# Side-chain recognition between an antibody Fv and a winged helix protein

The target was a winged helix-turn-helix transcriptional regulator from Bacteroidales.

Target sequence: MSSEKNSKKTVSSSKKILELIRHKPAISAAEIAMEIDMSSRGVEKQIKKLREAGIIKRVGADRGGYWEITTKIYK

Starting Fv, with heavy (HC) and light (LC) chains each numbered sequentially: VH: EVQLVQSGAEVKKPGSSVKVSCKASGGSFRDYLFSWVRQAPGQGLEWMGVILPLYDATNYAQKFQGRVTITADESTSTAYMELSSLRSEDTAVYYCARATDYAAYLQYWGQGTLVTVSS VL: NFMLTQPHSVSESPGKTVTISCTRSSGSIGSNLVQWYQQRPGSAPTTVIYEDDERASGVPDRFSGSIDSSSNSASLTISGLKTEDEADYYCQSHDDSADQKVFGGGTKLTVL

Predicted starting complex, target first:
């Protein structure tokens, strides 16, 4: 019941976040939060879900690093 | 309702390749994660990899790096998993599954495809 | 890299409660989300629990998931056991260092 509602909300936010990462791999959680009008904590949770899904990985340090989408086309 | 229909069982010789298809119907295709999971006879589940068709973004388990290729065809709403250099231990049922979102919950599963590798 | 260890089998009587454990060999169980899958004989798996303790759509509330940091494990608890619960159960989590999913070895639940 409640899981489908949460999943639909998550898909919408996760898609927006992934698009921002694709355009600016070094984008910070704070920048994403401003772009999509979501709390930084909420953004960090969605990023964790995307990483655990195997779609993105962190390259470098937490500060100064960037996100890599796991596809040869977008590297 | 979302349905995943996989291609039929295959018998392959060692050293060859197999390509299993997974056709999605009843929903959007490109915006969802598709995972491949296999199960050897009498054994547990083993994750092979995932694709997000929107970006052709893939990630493979280390065990299958170099032997597995996961692709997607948006025009037919079909995901594919190809495994090369087949060995007898690759005999398994291969499942595709679609997530409910970009995250970890695999809600829809295909019926499975038995691939038998024997001389 | 880590492994998820489950008991090979568990059994219990109808109406009783069973708990299936899933112990992580290295790193903290709480670092990554845990899912639980049910697989009846001859069928594809289905998800019963995701994100540690959320029930998938259509799963009865007698299924619950939990995390125990002290034993470094996740648990699937099934109360009010029914014969239809007889199945194989798999836990699954994410390995950050290898960037991949890890399944437990599976537990065969027999309802006697």
């Amino acid at each position: 019941m409640s899981s489908e509602k949460n999943s639909k909300k998550t898909v919408s936010s996760s898609k927006k976040i992934l698009e921002l990462i694709r355009h600016k791999p070094a984008i910070s959680a704070a920048e994403i939060a401003m772009e999509i009008d979501m709390s930084s904590r909420g953004v960090e949770k969605q990023i964790k879900k995307l990483r655990e899904a195997g779609i993105i990985k962190r390259v470098g340090a937490d500060r100064g690093g960037y996100w890599e989408i796991t596809t040869k086309i977008y590297k | 309702e979302v349905q995943l229909v996989q291609s039929g069982a295959e018998v392959k010789k060692p050293g060859s390749s197999v390509k299993v298809s997974c056709k999605a119907s009843g929903g959007s295709f490109r915006d969802y994660l598709f995972s491949w999971v296999r199960q050897a006879p009498g054994q547990g589940l083993e994750w092979m990899g995932v694709i997000l068709p929107l970006y052709d973004a893939t990630n493979y388990a280390q065990k299958f790096q170099g032997r597995v290729t996961i692709t997607a065809d948006e025009s037919t709403s079909t995901a594919y998993m190809e495994l090369s250099s087949l060995r007898s231990e690759d005999t398994a049922v291969y499942y595709c599954a679609r997530a409910t979102d970009y995250a970890a919950y695999l809600q829809y599963w295909g019926q499975g495809t038995l691939v038998t590798v024997s001389s | 890299n880590f492994m998820l260890t489950q008991p090979h089998s568990v059994s219990e009587s109808p109406g009783k409660t069973v708990t299936i454990s899933c112990t992580r060999s290295s790193g903290s169980i709480g670092s990554n989300l845990v899912q639980w899958y049910q697989q009846r004989p001859g069928s594809a798996p289905t998800t019963v629990i995701y994100e540690d303790d959320e029930r998938a759509s259509g799963v009865p509330d007698r299924f619950s998931g939990s995390i125990d940091s002290s034993s470094n494990s996740a648990s699937l608890t099934i109360s009010g056991l029914k014969t239809e619960d007889e199945a194989d159960y798999y836990c699954q989590s994410h390995d950050d260092s290898a960037d991949q999913k890890v399944f437990g070895g599976g537990t065969k639940l027999t309802v006697l």

All structures and binding effects below are computed predictions, not measurements.

## The CDR3 loops at target Lys49 and Arg51

The first trial, HC A103R, was predicted to be deleterious. HC Ala103, in CDR-H3, had rested against target Lys49, whereas the arginine variant could not be placed reliably on the target. A long cationic side chain probably made a poor neighbour for that lysine, and alanine was retained.

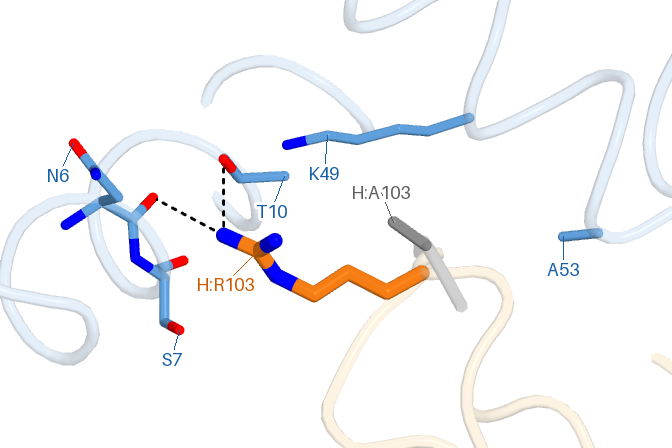
HC A103R near target Lys49 and Ala53, with the old side chain gray, the new one orange and target residues blue. Each close-up shows one of several predicted models, with close polar atoms joined by dashes; a bond that most other predictions lack is treated as absent in the text.

LC D96R, also made in the starting design, was expected to reduce affinity. LC Asp96 in CDR-L3 had formed a salt bridge with target Arg51, despite lying near the like charge of target Glu52. The variant had no dependable binding geometry, suggesting that facing one arginine with another cost more than relieving the acidic repulsion gained.

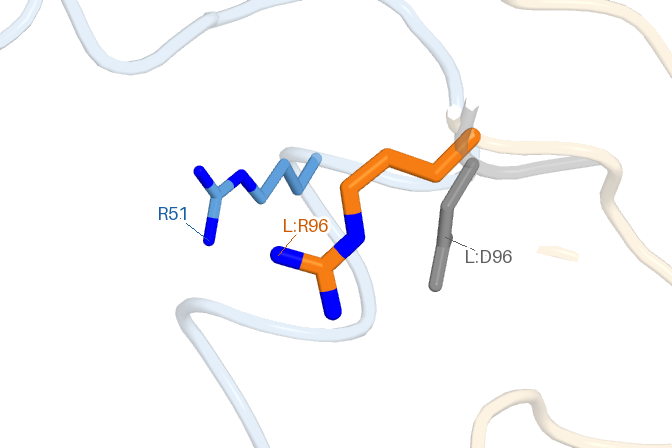
LC D96R beside target Arg51.

## The CDR1 and CDR2 loops

HC L54F + LC S31W + LC S57V was predicted to be about neutral. In CDR-H2, phenylalanine lost the leucine's glancing contact with target Lys15. In CDR-L1, a backbone hydrogen bond to target Lys48 gave way to a tryptophan that only grazed target Lys48, Arg51 and Glu52. LC position 57 made no lasting contact either way. The Fv shifted, trading some contacts for others, and the substitutions were not kept.

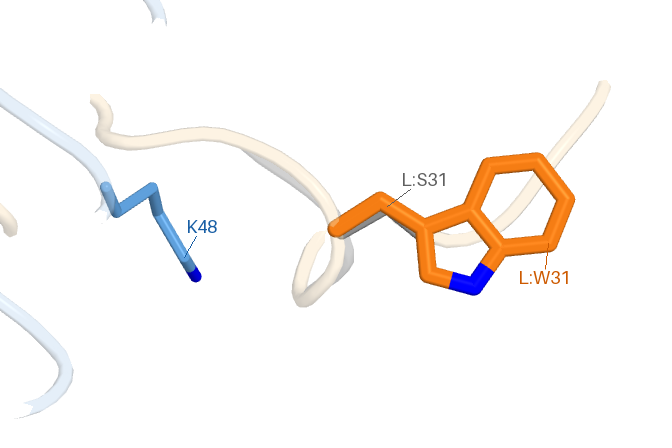
LC S31W near target Lys48, with the old binder laid onto the new pose.

The predicted effect of HC L33T + LC R55K was negative. HC Leu33 in CDR-H1 had packed against target Ile55, while LC Arg55 in CDR-L2 had merely brushed target Ser3. No well-defined complex emerged. The shorter, more polar threonine may have covered the isoleucine poorly, although the two substitutions were not separated.

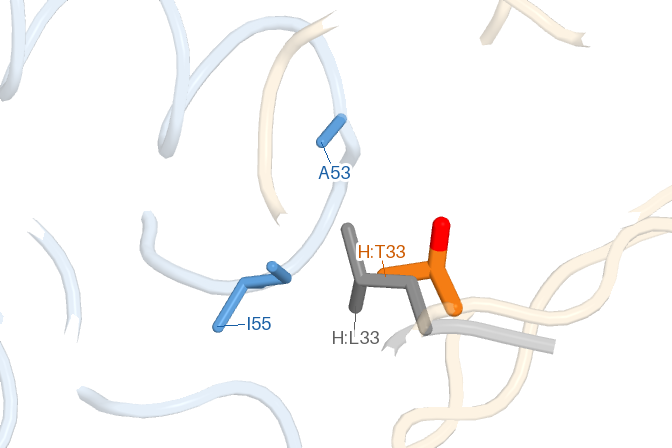
HC L33T beside target Ala53 and Ile55.

## CDR-H3, CDR-L3 and the CDR-H2 surface

HC Y102D + LC H94F was predicted to boost binding greatly. HC Tyr102 had lain against target Ser14, Lys15, Leu18 and Leu50; aspartate instead formed a salt bridge with target Lys49. LC His94 in CDR-L3 had touched target Glu52 and hydrogen-bonded to its backbone. Phenylalanine gave up that bond but spread across target Arg51, Glu52 and Gly54. An acid plausibly suited the lysine-rich helix, and a flat ring the open surface at glycine, but neither could be credited alone. The pair entered the best design so far.

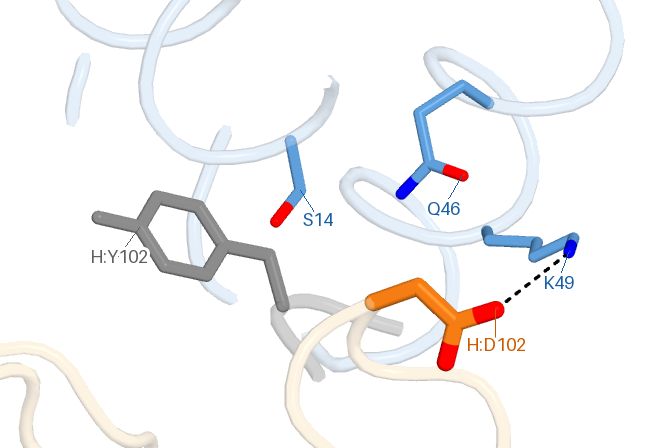
HC Y102D near target Ser14, Gln46 and Lys49, with the old binder laid onto the new pose.

On that background, HC Y55W + HC N59S + HC D102Q was predicted to be strongly deleterious. In CDR-H2, HC Tyr55 had hydrogen-bonded to target Glu19 and packed against target Arg22, Ile69 and Ile73, while HC Asn59 had bonded to the backbone of target Gly54. The variant's placement was uncertain. A bulkier ring, a shorter polar side chain and the lost charge at HC position 102 could each have contributed.

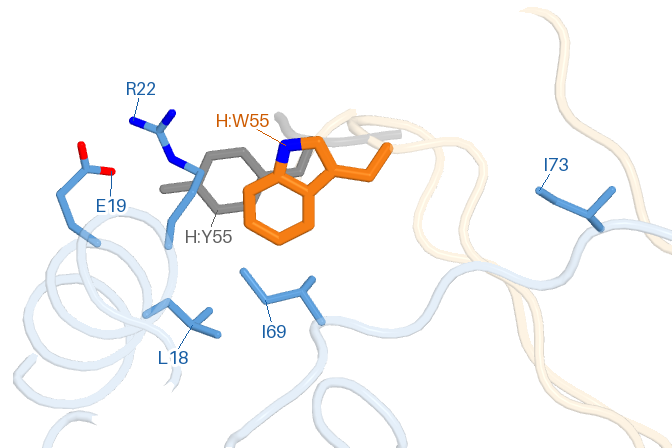
HC Y55W among target Leu18, Glu19, Arg22, Ile69 and Ile73.

HC Y55I + LC F94Y + LC D96M was expected to reduce affinity sharply. HC Ile55 still touched target Arg22 and Ile69 but had no hydroxyl to offer target Glu19. LC Met96 lay against target Arg51 without the former salt bridge. LC Tyr94 preserved the ring's contacts and added a hydrogen bond to that arginine's backbone, so the other two substitutions seemed the likelier causes.

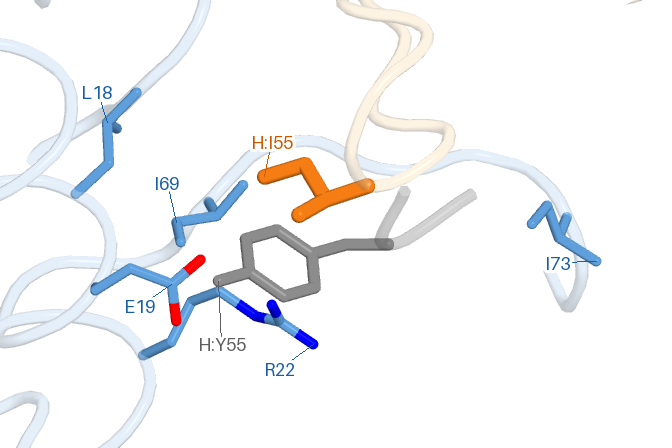
HC Y55I among target Leu18, Glu19, Arg22, Ile69 and Ile73.

For HC D102E alone, the predicted effect was strongly negative. Aspartate had paired with target Lys49, yet glutamate, with the same charge, yielded no reliable complex. Charge was evidently insufficient, and one extra methylene may have misplaced the carboxylate or crowded the loop.

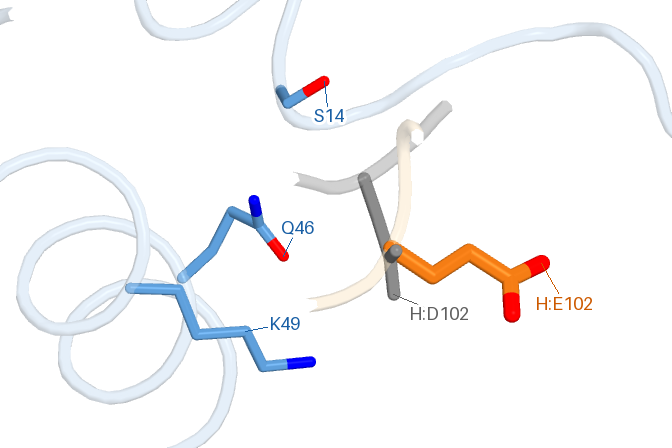
HC D102E near target Ser14, Gln46 and Lys49, with the variant laid onto the earlier design's pose.

HC V50D + LC K101M was predicted to diminish binding severely. HC Val50 in CDR-H2 had rested on target Gly54, and LC Lys101 in CDR-L3 on target Ala53. The modelled variant settled into no convincing arrangement. Burying a carboxylate against this uncharged stretch would be costly, though a contribution from the methionine could not be excluded.

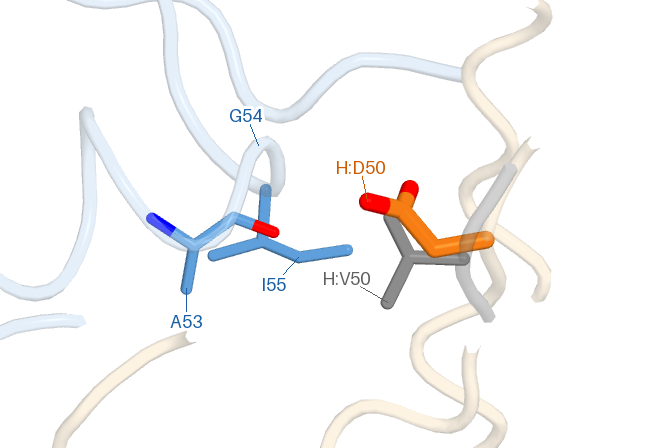
HC V50D near target Ala53, Gly54 and Ile55, with the variant laid onto the earlier design's pose.

## The target's helical faces

HC Y55M + HC D101Y + LC L33F was predicted to be beneficial. HC Met55 lost the tyrosine's hydrogen bond but lay along target Leu18, Glu19 and Arg22, perhaps conforming to the helix more readily than branched isoleucine. In CDR-H3, HC Asp101 had hydrogen-bonded to target Ser12 and Ser14 and formed a salt bridge with target Lys15; tyrosine instead touched target Ser7 and Val11. LC Phe33 in CDR-L1 retained the leucine's contacts with target Lys48 and Glu52, and LC Glu51 gained a salt bridge with target Lys45. All three substitutions joined the best design so far, their separate contributions unresolved.

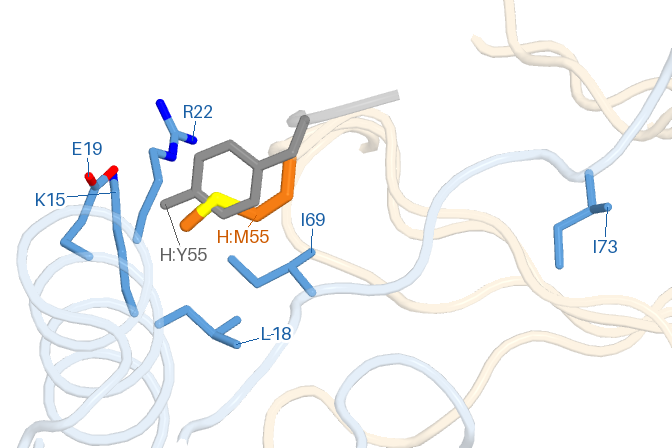
HC Y55M near target Leu18, Glu19, Arg22 and Ile69.

The next trial, HC Y101I + LC K101L, was expected to leave affinity essentially unchanged. HC Ile101 left target Ser7 and Val11 to pack against target Ser14 and Lys15, making backbone hydrogen bonds to target Ser14 and Gln46. LC position 101 only skimmed target Glu52 and Ala53 with either side chain. HC Asp102 exchanged its salt bridge for hydrogen bonds to target Ser12 and Ser13. Gains and losses apparently balanced, and neither substitution was retained.

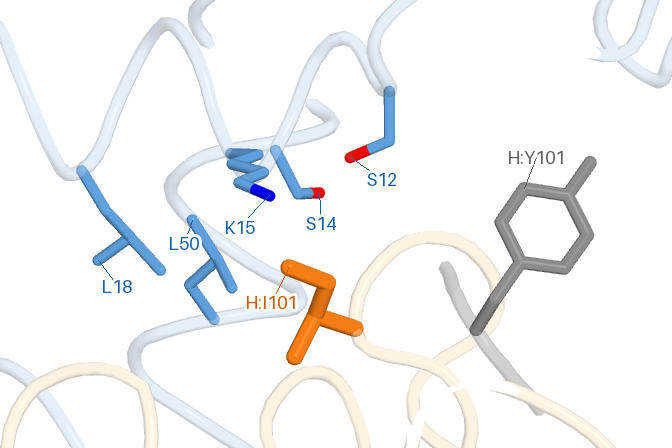
HC Y101I near target Ser14, Lys15 and Leu18, with the old binder laid onto the new pose.

## Around target Thr70 and Gly54

A large negative effect was predicted for HC T58S + LC S31G + LC F94M. HC Thr58 in CDR-H2 had made hydrogen bonds with target Thr70 and Lys72 and packed against the latter. LC Ser31 had made a backbone hydrogen bond to target Lys48, and LC Phe94 had covered target Arg51, Glu52 and Gly54. No trustworthy complex was obtained. More flexible loops or the missing aromatic ring might have been responsible.

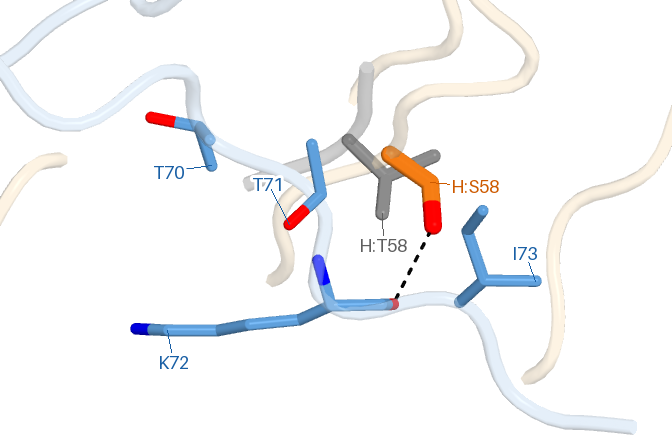
HC T58S beside target Thr70, Thr71, Lys72 and Ile73.

HC D56G + LC F94Y was predicted to be roughly neutral. HC position 56 in CDR-H2 had only marginal contact near target Thr70 before and after. LC Tyr94 again kept the ring's packing and bonded to the backbone of target Arg51, while HC Asp102 lost its salt bridge. The pair was not carried forward, but it suggested that tyrosine was tolerated and had not by itself caused the earlier predicted loss.

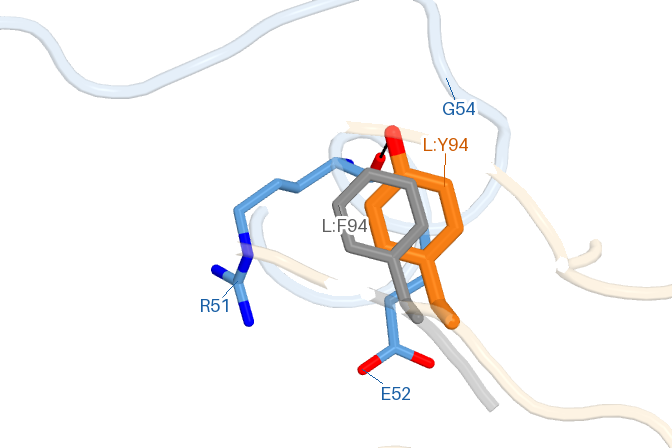
LC F94Y beside target Arg51, Glu52 and Gly54.

## CDR-H3 between target Ser14 and Gln46

HC Y101L alone was expected to enhance affinity. Where tyrosine had touched target Ser7 and Val11, leucine packed against target Ser14, Lys15 and Leu18, with backbone hydrogen bonds to target Ser14 and Gln46. Isoleucine had not engaged target Leu18, so leucine's shape may have suited this patch better, although the isoleucine trial included a second substitution. HC Asp102 released target Lys49 and bonded to the backbone of target Ser14, indicating that its salt bridge was dispensable. This became the best design so far.

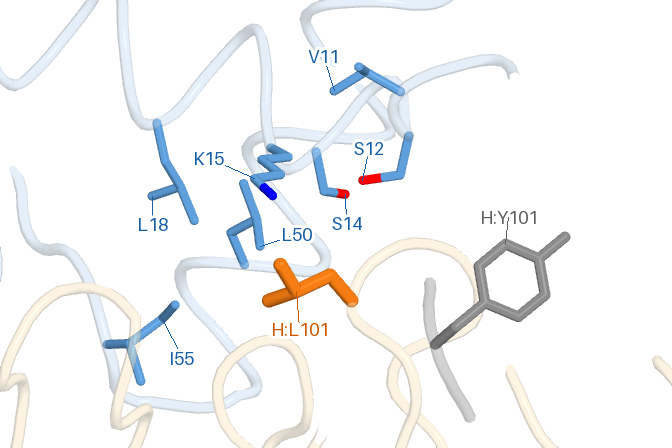
HC Y101L near target Val11, Ser14, Lys15 and Leu18.

HC L101G + HC A103D + LC D99Q was predicted to diminish binding greatly. HC Gly101 made backbone hydrogen bonds to target Gln46 and Lys49 but supplied none of the leucine's packing. HC Asp103 formed a salt bridge with target Lys45, where alanine had just grazed target Lys49, and LC Gln99 in CDR-L3 drew closer to target Lys57. The Fv shifted, losing contacts with target Lys15, Arg22 and Ile55. The new interactions apparently could not offset these losses, and the substitutions were dropped.

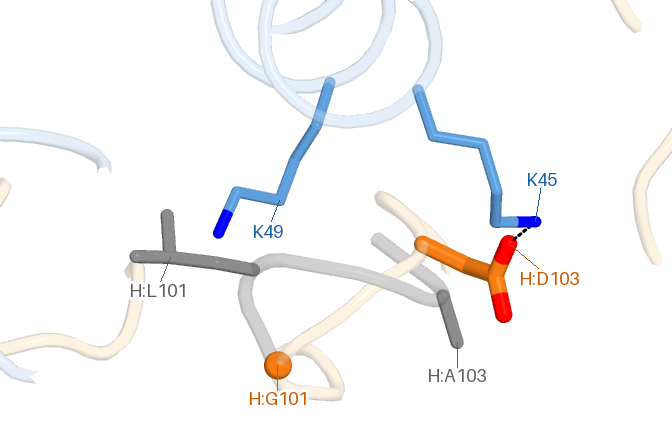
HC L101G + HC A103D near target Lys45 and Lys49, with the old binder laid onto the new pose.

## The whole interface

The overall best design carried HC Y55M + HC D101L + HC Y102D + LC L33F + LC H94F. It was predicted to bind far better than the starting Fv, through a confidently modelled interface.

Final sequences: VH: EVQLVQSGAEVKKPGSSVKVSCKASGGSFRDYLFSWVRQAPGQGLEWMGVILPLMDATNYAQKFQGRVTITADESTSTAYMELSSLRSEDTAVYYCARATLDAAYLQYWGQGTLVTVSS VL: NFMLTQPHSVSESPGKTVTISCTRSSGSIGSNFVQWYQQRPGSAPTTVIYEDDERASGVPDRFSGSIDSSSNSASLTISGLKTEDEADYYCQSFDDSADQKVFGGGTKLTVL

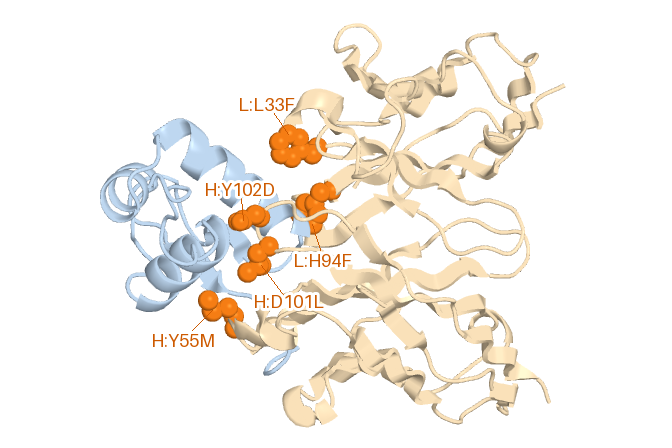
The final complex, with the target pale blue, the binder pale orange and side chains that differ from the start as orange spheres.

In CDR-H3, the predictions favored leucine at HC 101, against target Ser14, Lys15 and Leu18, followed by a short aspartate at HC 102, which in the final model hydrogen-bonded to target Ser13 and Ser14. Single substitutions supported both choices. Combined trials pointed, less directly, to flexible methionine at HC 55 and aromatic rings at LC 33 and LC 94, around target Glu52.

The favored interface also covered target Gly54 and Ile55 with nonpolar HC Leu33, Val50, Leu52 and Ala57, and paired the backbone of HC Thr58 with target Thr70. Acids met the target's basic residues: HC Asp31 at Lys15, LC Glu51 at Lys45 and Lys49, and LC Asp96 at Arg51.

The predictions most clearly disfavored arginine at HC 103 or LC 96 and glutamate at HC 102. With less certainty about the individual causes, they also argued against polar residues at HC 33 or HC 50, glycine at HC 101, and removal of the ring at LC 94.